Designing an antibody Fv against a Facklamia eL8/eL30/eS12/Gadd45 domain

A surface that mixes charged side chains, exposed backbone and nonpolar patches poses a chemical problem: a binder has to cover the greasy parts while replacing the hydrogen bonds that polar groups would otherwise make with water. Here that surface belonged to a ribosomal protein eL8/eL30/eS12/Gadd45 domain-containing protein from Facklamia. All structures and binding effects below came from prediction, not measurement.

Target sequence: MITKQKALNMLGLAQRASFLVSGDEQVEKSIKAGKVQLIVLAHDLSQNTQDRYERFAKQHHIELDQSFSREEISQALGKSRAICGLLNQGMAEKFLSYTIGEDDQMK

Starting Fv: VH: EVQLVESGGGLVQPGGSLRLSCAASGFSIRISTMSWVRQAPGKGLEWVASIYPHYGETDYADSVKGRFTISADTSKNTAYLQMNSLRAEDTAVYYCARGFVQKLYFELWGQGTLVTVSS VL: DIQMTQSPSSLSASVGDRVTITCRASQDIDNLLAWYQQKPGKAPKLLIYSASNLQSGVPSRFSGSGSGTDFTLTISSLQPEDFATYYCQQSYDLPLTFGQGTKVEIK

Predicted complex (target, then binder):
Amino acid sequence: MITKQKALNMLGLAQRASFLVSGDEQVEKSIKAGKVQLIVLAHDLSQNTQDRYERFAKQHHIELDQSFSREEISQALGKSRAICGLLNQGMAEKFLSYTIGEDDQMK
Amino acid sequence: EVQLVESGGGLVQPGGSLRLSCAASGFSIRISTMSWVRQAPGKGLEWVASIYPHYGETDYADSVKGRFTISADTSKNTAYLQMNSLRAEDTAVYYCARGFVQKLYFELWGQGTLVTVSS
Amino acid sequence: DIQMTQSPSSLSASVGDRVTITCRASQDIDNLLAWYQQKPGKAPKLLIYSASNLQSGVPSRFSGSGSGTDFTLTISSLQPEDFATYYCQQSYDLPLTFGQGTKVEIK
Repeated sequence: MITKQKALNMLGLAQRASFLVSGDEQVEKSIKAGKVQLIVLAHDLSQNTQDRYERFAKQHHIELDQSFSREEISQALGKSRAICGLLNQGMAEKFLSYTIGEDDQMK
Repeated sequence: EVQLVESGGGLVQPGGSLRLSCAASGFSIRISTMSWVRQAPGKGLEWVASIYPHYGETDYADSVKGRFTISADTSKNTAYLQMNSLRAEDTAVYYCARGFVQKLYFELWGQGTLVTVSS
Repeated sequence: DIQMTQSPSSLSASVGDRVTITCRASQDIDNLLAWYQQKPGKAPKLLIYSASNLQSGVPSRFSGSGSGTDFTLTISSLQPEDFATYYCQQSYDLPLTFGQGTKVEIK
């Protein structure tokens, strides 16, 4: 539970540091520009939306994290959002250390 | 400190074997594409093999398929290249390189380890 | 396999010169191209990723452009520490392939 909240806190930090983009248009633009290090996509979206971003992420060799709901992402960012992209590798790496480690595995 | 350190290079006869190691610090190789890239003396760069340990995916250049095996031990944060049936044309400096998660460009490189295959 | 062809193979330039190196891919690779600098006896160092994005810590005199098949690395005002060999690399698909290199020498 604490590690989940730490990951969500990283989204807020990245946004304040201008290392985060959010919303479909800005994330897609940043992916096409090659600036996105990690996509954070809500797990409770329509299948069509999920399929679209999964294909887009694969084409651009970008990791996709779906650990959180739309509500959780929105609360972390302080606005209604189902998707965001992290632009800084260090912050994306820290975020993944909280979400990918099974049962809090950090190396 | 974020770094990669290769080891295990040396002089070996044709047909011989070597195992290279790439020890990583400051990040997890589980969420990295770890690659070996080699450079023959006075020549350019050639990709050899990659592993993404999180999914267990491996890929090899045609020139080394069946002879080389890339592997990772995430508990030791170390990637390996087992090189069998070595040939003179395998002589090169072998670099370990990291791509962030699934990225296929390398923002971090080790210092390289020299492999010489000679009679 | 995607072939990467660099031009020129070598060049001589003076400190302060504008240097341009080109790289051509044998097929459309979108913007998935990286540039590296390598000095003798050292590992390559990433300069540019996704054709035009400057890696952290790389001086702003380095810039990249292009998409599709034709790409350019530009050094706006050559410095003494920029004498090196430069490689392009397509990051689009496996097997990963590099250009043959461009050696930049002092005039």

Numbering is sequential along each chain and follows no antibody scheme. Binder residues carry VH or VL, and all others belong to the target.

At the start, VH F100 lay against Q37 and the helical residues Q89, A92, E93 and L96. VH Y52, VH Y55 and VH Q102 hydrogen-bonded to the loop residue E63, while VL engaged the backbone at K32 to G34 and at H61.

1. Against the starting sequence, VH V101I likely won on binding. This CDR-H3 side chain rested on E63 before and after. Nearby, VH Q102 gained packing with I62 and E63, and VH K103 with Q37, although VH Y52 lost its bond to E63. The extra carbon may have seated the loop more snugly. This design became the parent sequence.

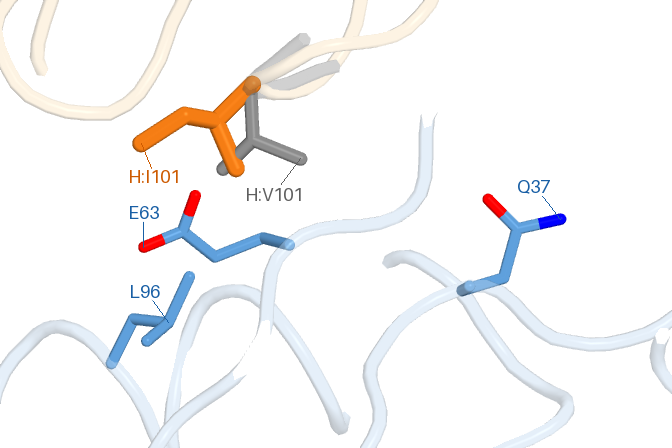
VH V101I near target Q37, E63 and L96, with the old side chain gray, the new one orange and target residues blue. Each close-up shows one of several predicted models, with close polar atoms joined by dashes; the text goes by what most predictions agree on, which may be fewer bonds.

2. VH I31R, in CDR-H1, probably made a far worse binder. Isoleucine had touched E93, whereas the arginine variant could not be placed reliably. Despite the nearby acid, a long, charged side chain may have suited this partly nonpolar helix poorly.

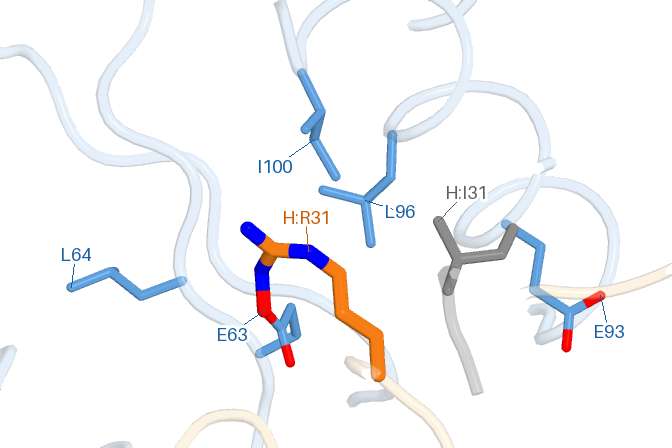
VH I31R near target E93, L96 and I100.

3. Predicted affinity following VH Y105F fell sharply relative to the parent sequence. The CDR-H3 tyrosine had only grazed Q37, and the variant gave no dependable pose. The contacts did not explain why losing a hydroxyl cost so much.

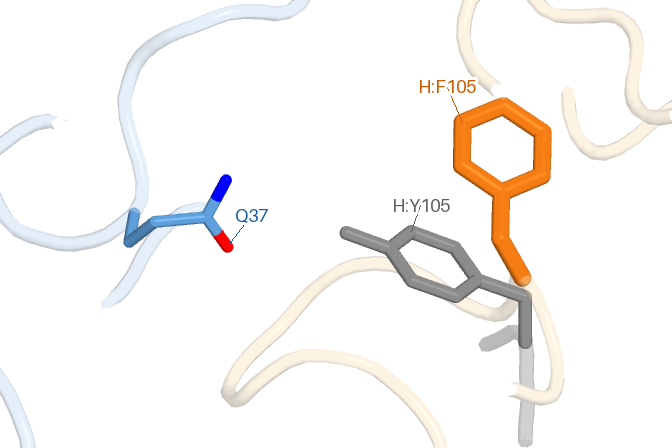
VH Y105F near target Q37.

4. Against the parent sequence, VH E107N likely lost heavily on binding. This CDR-H3 glutamate had hydrogen-bonded to Q89 while sitting near the like charge of E93. No trustworthy pose emerged with asparagine. Perhaps the shorter, neutral side chain gave up more than it gained by easing repulsion.

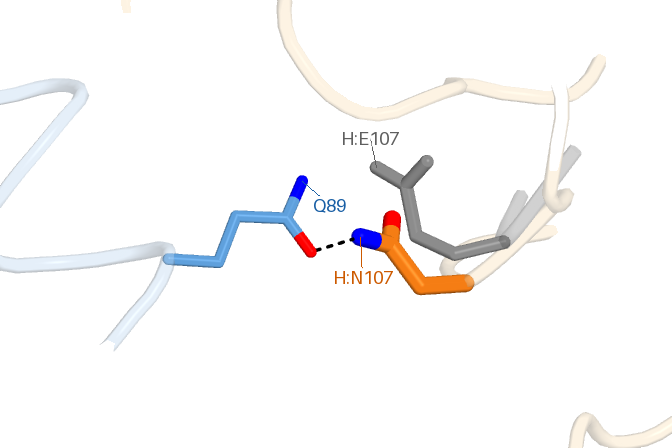
VH E107N near target Q89.

5. VH L104G, in CDR-H3, probably gave a much weaker binder. Leucine had leaned on H61; glycine kept no stable contact, and the backbone bond from VL Y92 to H61 also disappeared. Lost packing and a floppier loop were both plausible causes.

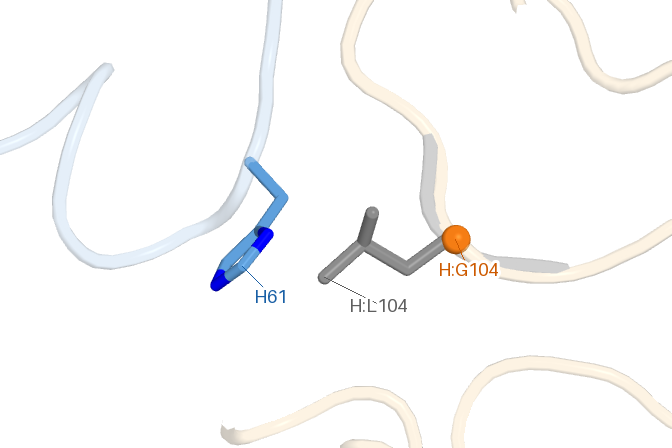
VH L104G near target H61.

6. Predicted affinity rose when VH I31L and VL D93S entered the parent sequence together. Where isoleucine had met only E93, leucine reached E93, L96, S97 and I100. Neither residue at VL 93, in CDR-L3, held a lasting target contact. Broader coverage of the helix offered an explanation, but neither mutation was tested alone. Both were carried forward.

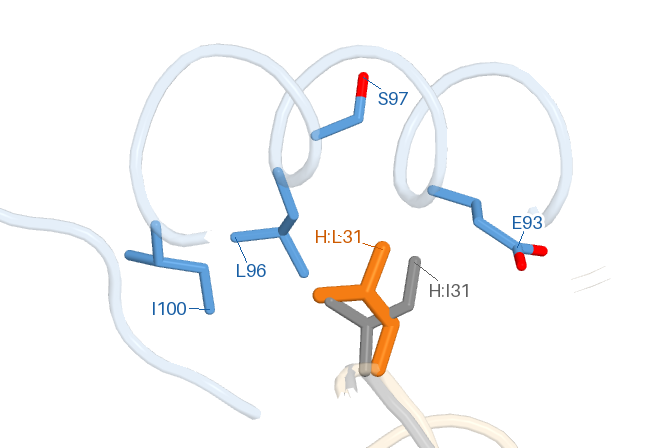
VH I31L near target E93, L96, S97 and I100.

7. Against the parent sequence, VH Y55R likely lost on binding by a wide margin. The CDR-H2 tyrosine had both packed against E63 and hydrogen-bonded to it; arginine formed a salt bridge instead. Other contacts appeared, but VH L31, VH F100 and VH Q102 each lost some packing. The charge pair may not have repaid the cost of shedding water and losing the ring.

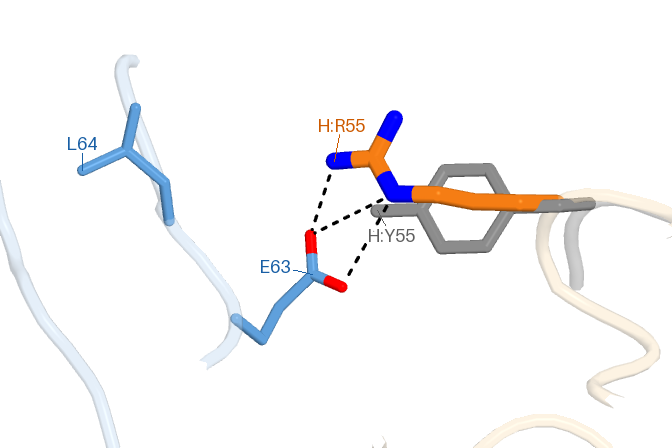
VH Y55R near target E63 and L64.

8. VH I101M probably made a better binder. Isoleucine had contacted E63 alone, while methionine added A92, E93 and L96, suggesting that a longer, flexible side chain could span loop and helix. VH Y52 regained its bond to E63, although VH R98 lost its salt bridge with E93, and VH L31 and VH F100 each gave up a helix contact. The mutation joined the parent sequence.

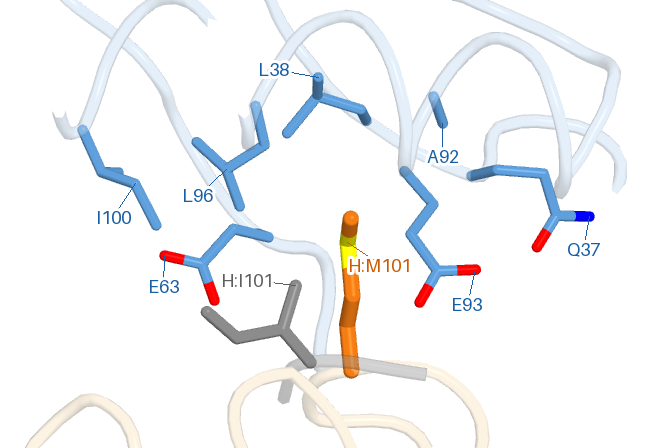
VH I101M near target E63, A92, E93 and L96.

9. Predicted affinity following VH Q102A decreased relative to the parent sequence. Alanine still touched H61 but could not reproduce glutamine's hydrogen bond to E63. A new bond between VL N53 and K35 apparently did not compensate.

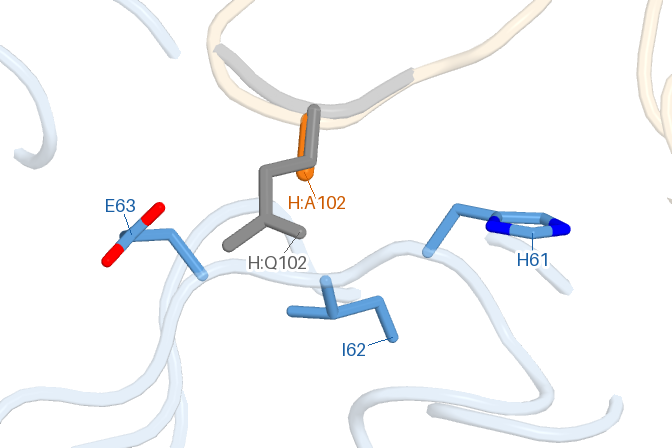
VH Q102A near target H61, I62 and E63.

10. Against the parent sequence, VH R30L likely tied on binding. The CDR-H1 arginine had brushed I100 and D104, and leucine brushed only I100, consistent with a position on the rim. The mutation was not kept.

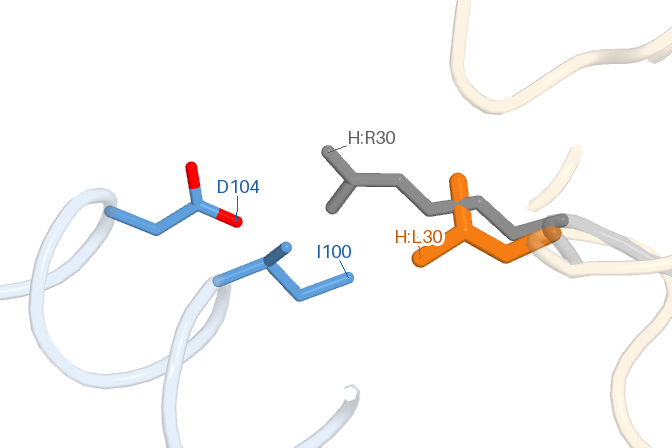
VH R30L near target I100 and D104.

11. VL S91T was probably neutral for binding. Both residues bonded to H61 through the CDR-L3 backbone, which an added methyl group presumably left undisturbed. The parent sequence retained serine.

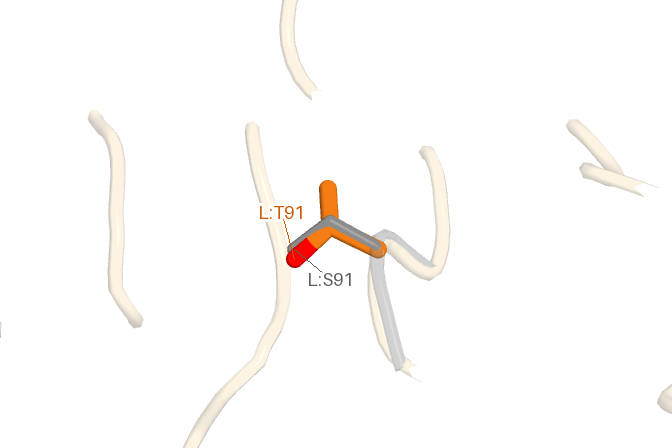
VL S91T, with no target residue close enough to be drawn.

12. Predicted affinity following VH R30L plus VH Q102A dropped below that of the parent sequence. Leucine skimmed I100, and alanine scarcely met H61 and E63, again without the hydrogen bond. Steps 9 and 10 had separated these mutations and pointed to VH Q102A as the cause.

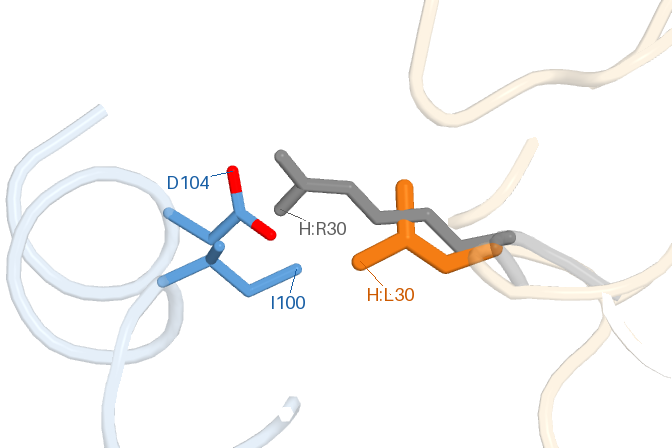
VH R30L near target I100 and D104.

13. Against the parent sequence, VH H54P likely lost on binding. Histidine had rested on I100, whereas proline made no persistent contact, and VH Y55 stopped packing against E63. Proline's constrained backbone may have reshaped CDR-H2.

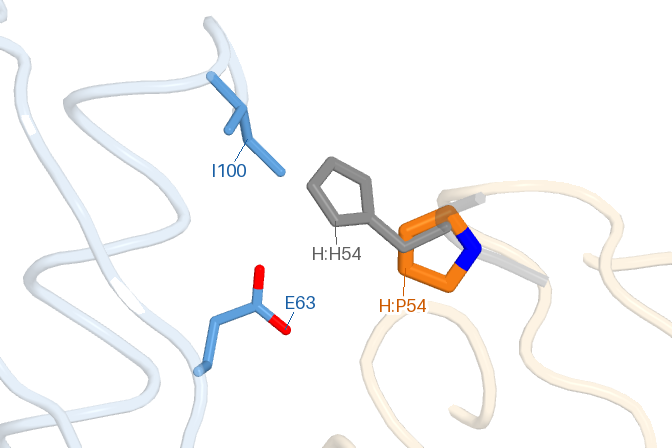
VH H54P near target E63 and I100.

14. VH L31I with VH F100Y probably produced a far worse binder. The restored isoleucine kept L96 but lost I100. Tyrosine gained a bond to the Q89 backbone but no longer packed against A92, and VH E107 lost its bond to Q89, although VH R98 recovered its salt bridge. The hydroxyl may have shifted the ring, but blame could not be assigned to either mutation alone.

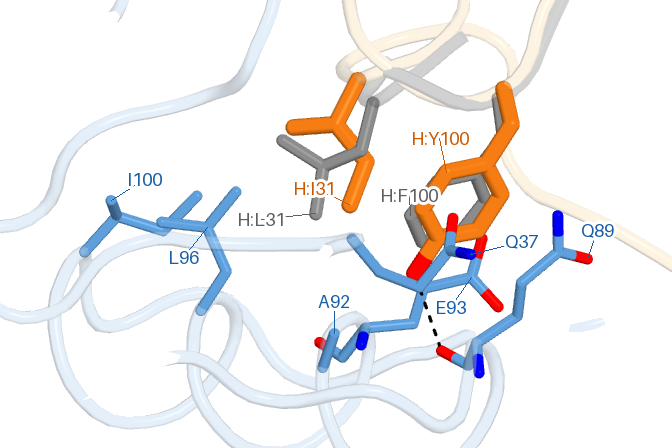
VH F100Y and VH L31I near target Q37, Q89, A92, L96 and I100.

15. Predicted affinity following VL N31A and VL S91R fell far below that of the parent sequence. Alanine lost the CDR-L1 bond to the K32 backbone. Arginine bonded to the H60 backbone, while the main-chain bonds from VL 91 and VL Y92 to H61 both vanished. Either disruption could have contributed.

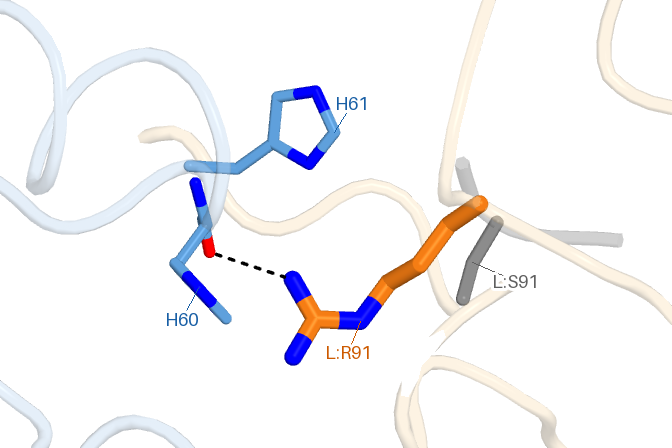
VL S91R near target H60 and H61.

16. Against the parent sequence, VH R30T likely tied on binding. Threonine gave up arginine's glancing contacts with I100 and D104, again suggesting that they mattered little. Arginine stayed.

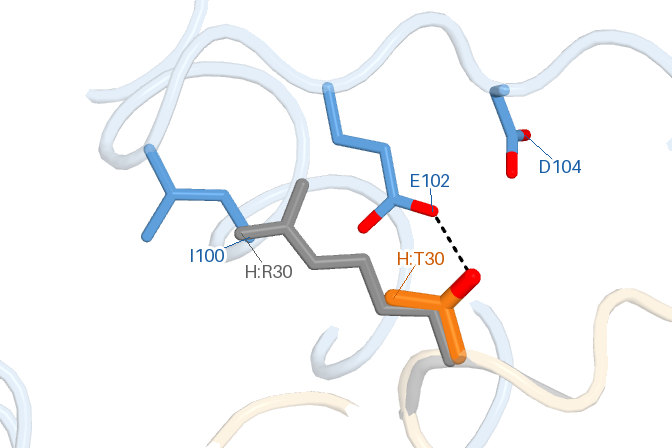
VH R30T near target I100, E102 and D104.

17. VL Y49D with VL Y92L probably made a worse binder. Framework position VL 49 hardly met G34 before or after, and leucine preserved the backbone bond to H61. Elsewhere, bonds from VH E107 to Q89 and from VL N53 to the A33 backbone disappeared. The effect seemed indirect, and the two mutations were not separated.

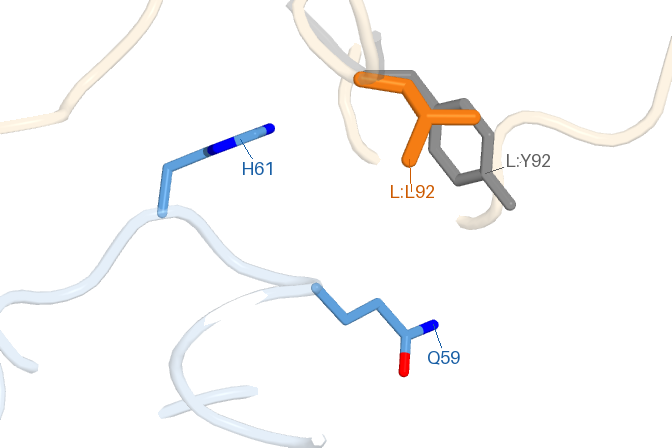
VL Y92L near target Q59 and H61.

The best design was the one from step 8, carrying VH I31L, VH V101M and VL D93S relative to the start. It was predicted to bind far better than the starting Fv, and its interface was modelled with confidence.

Final Fv: VH: EVQLVESGGGLVQPGGSLRLSCAASGFSIRLSTMSWVRQAPGKGLEWVASIYPHYGETDYADSVKGRFTISADTSKNTAYLQMNSLRAEDTAVYYCARGFMQKLYFELWGQGTLVTVSS VL: DIQMTQSPSSLSASVGDRVTITCRASQDIDNLLAWYQQKPGKAPKLLIYSASNLQSGVPSRFSGSGSGTDFTLTISSLQPEDFATYYCQQSYSLPLTFGQGTKVEIK

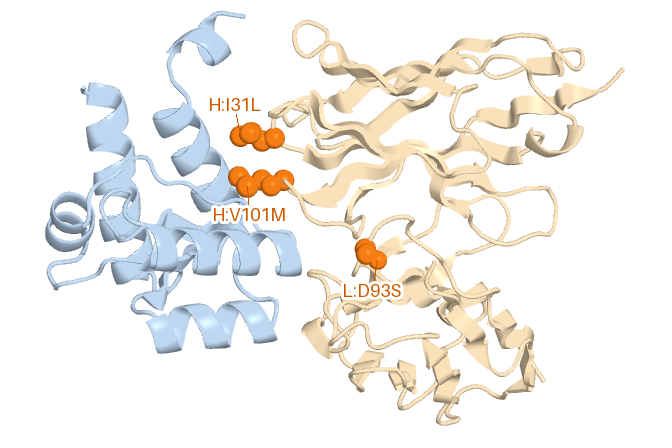
The final complex, with the target pale blue, the binder pale orange and side chains that differ from the start as orange spheres.

Overall, the predictions favored nonpolar coverage of the target helix from A92 to I100: methionine at VH 101 and, on the less direct evidence of paired mutations, leucine at VH 31 and phenylalanine at VH 100. Around E63 they favored neutral hydrogen-bond donors, notably VH Y55 and VH Q102. At H61 they favored the bulk of VH L104 and intact backbone bonds from CDR-L3. They also supported keeping VH H54, VH Y105 and VH E107, while VH 30 tolerated both replacements tried. They argued against arginine at VH 31 or VH 55, glycine at VH 104, proline at VH 54, and mutations that disturbed the bonds from VL to the target backbone.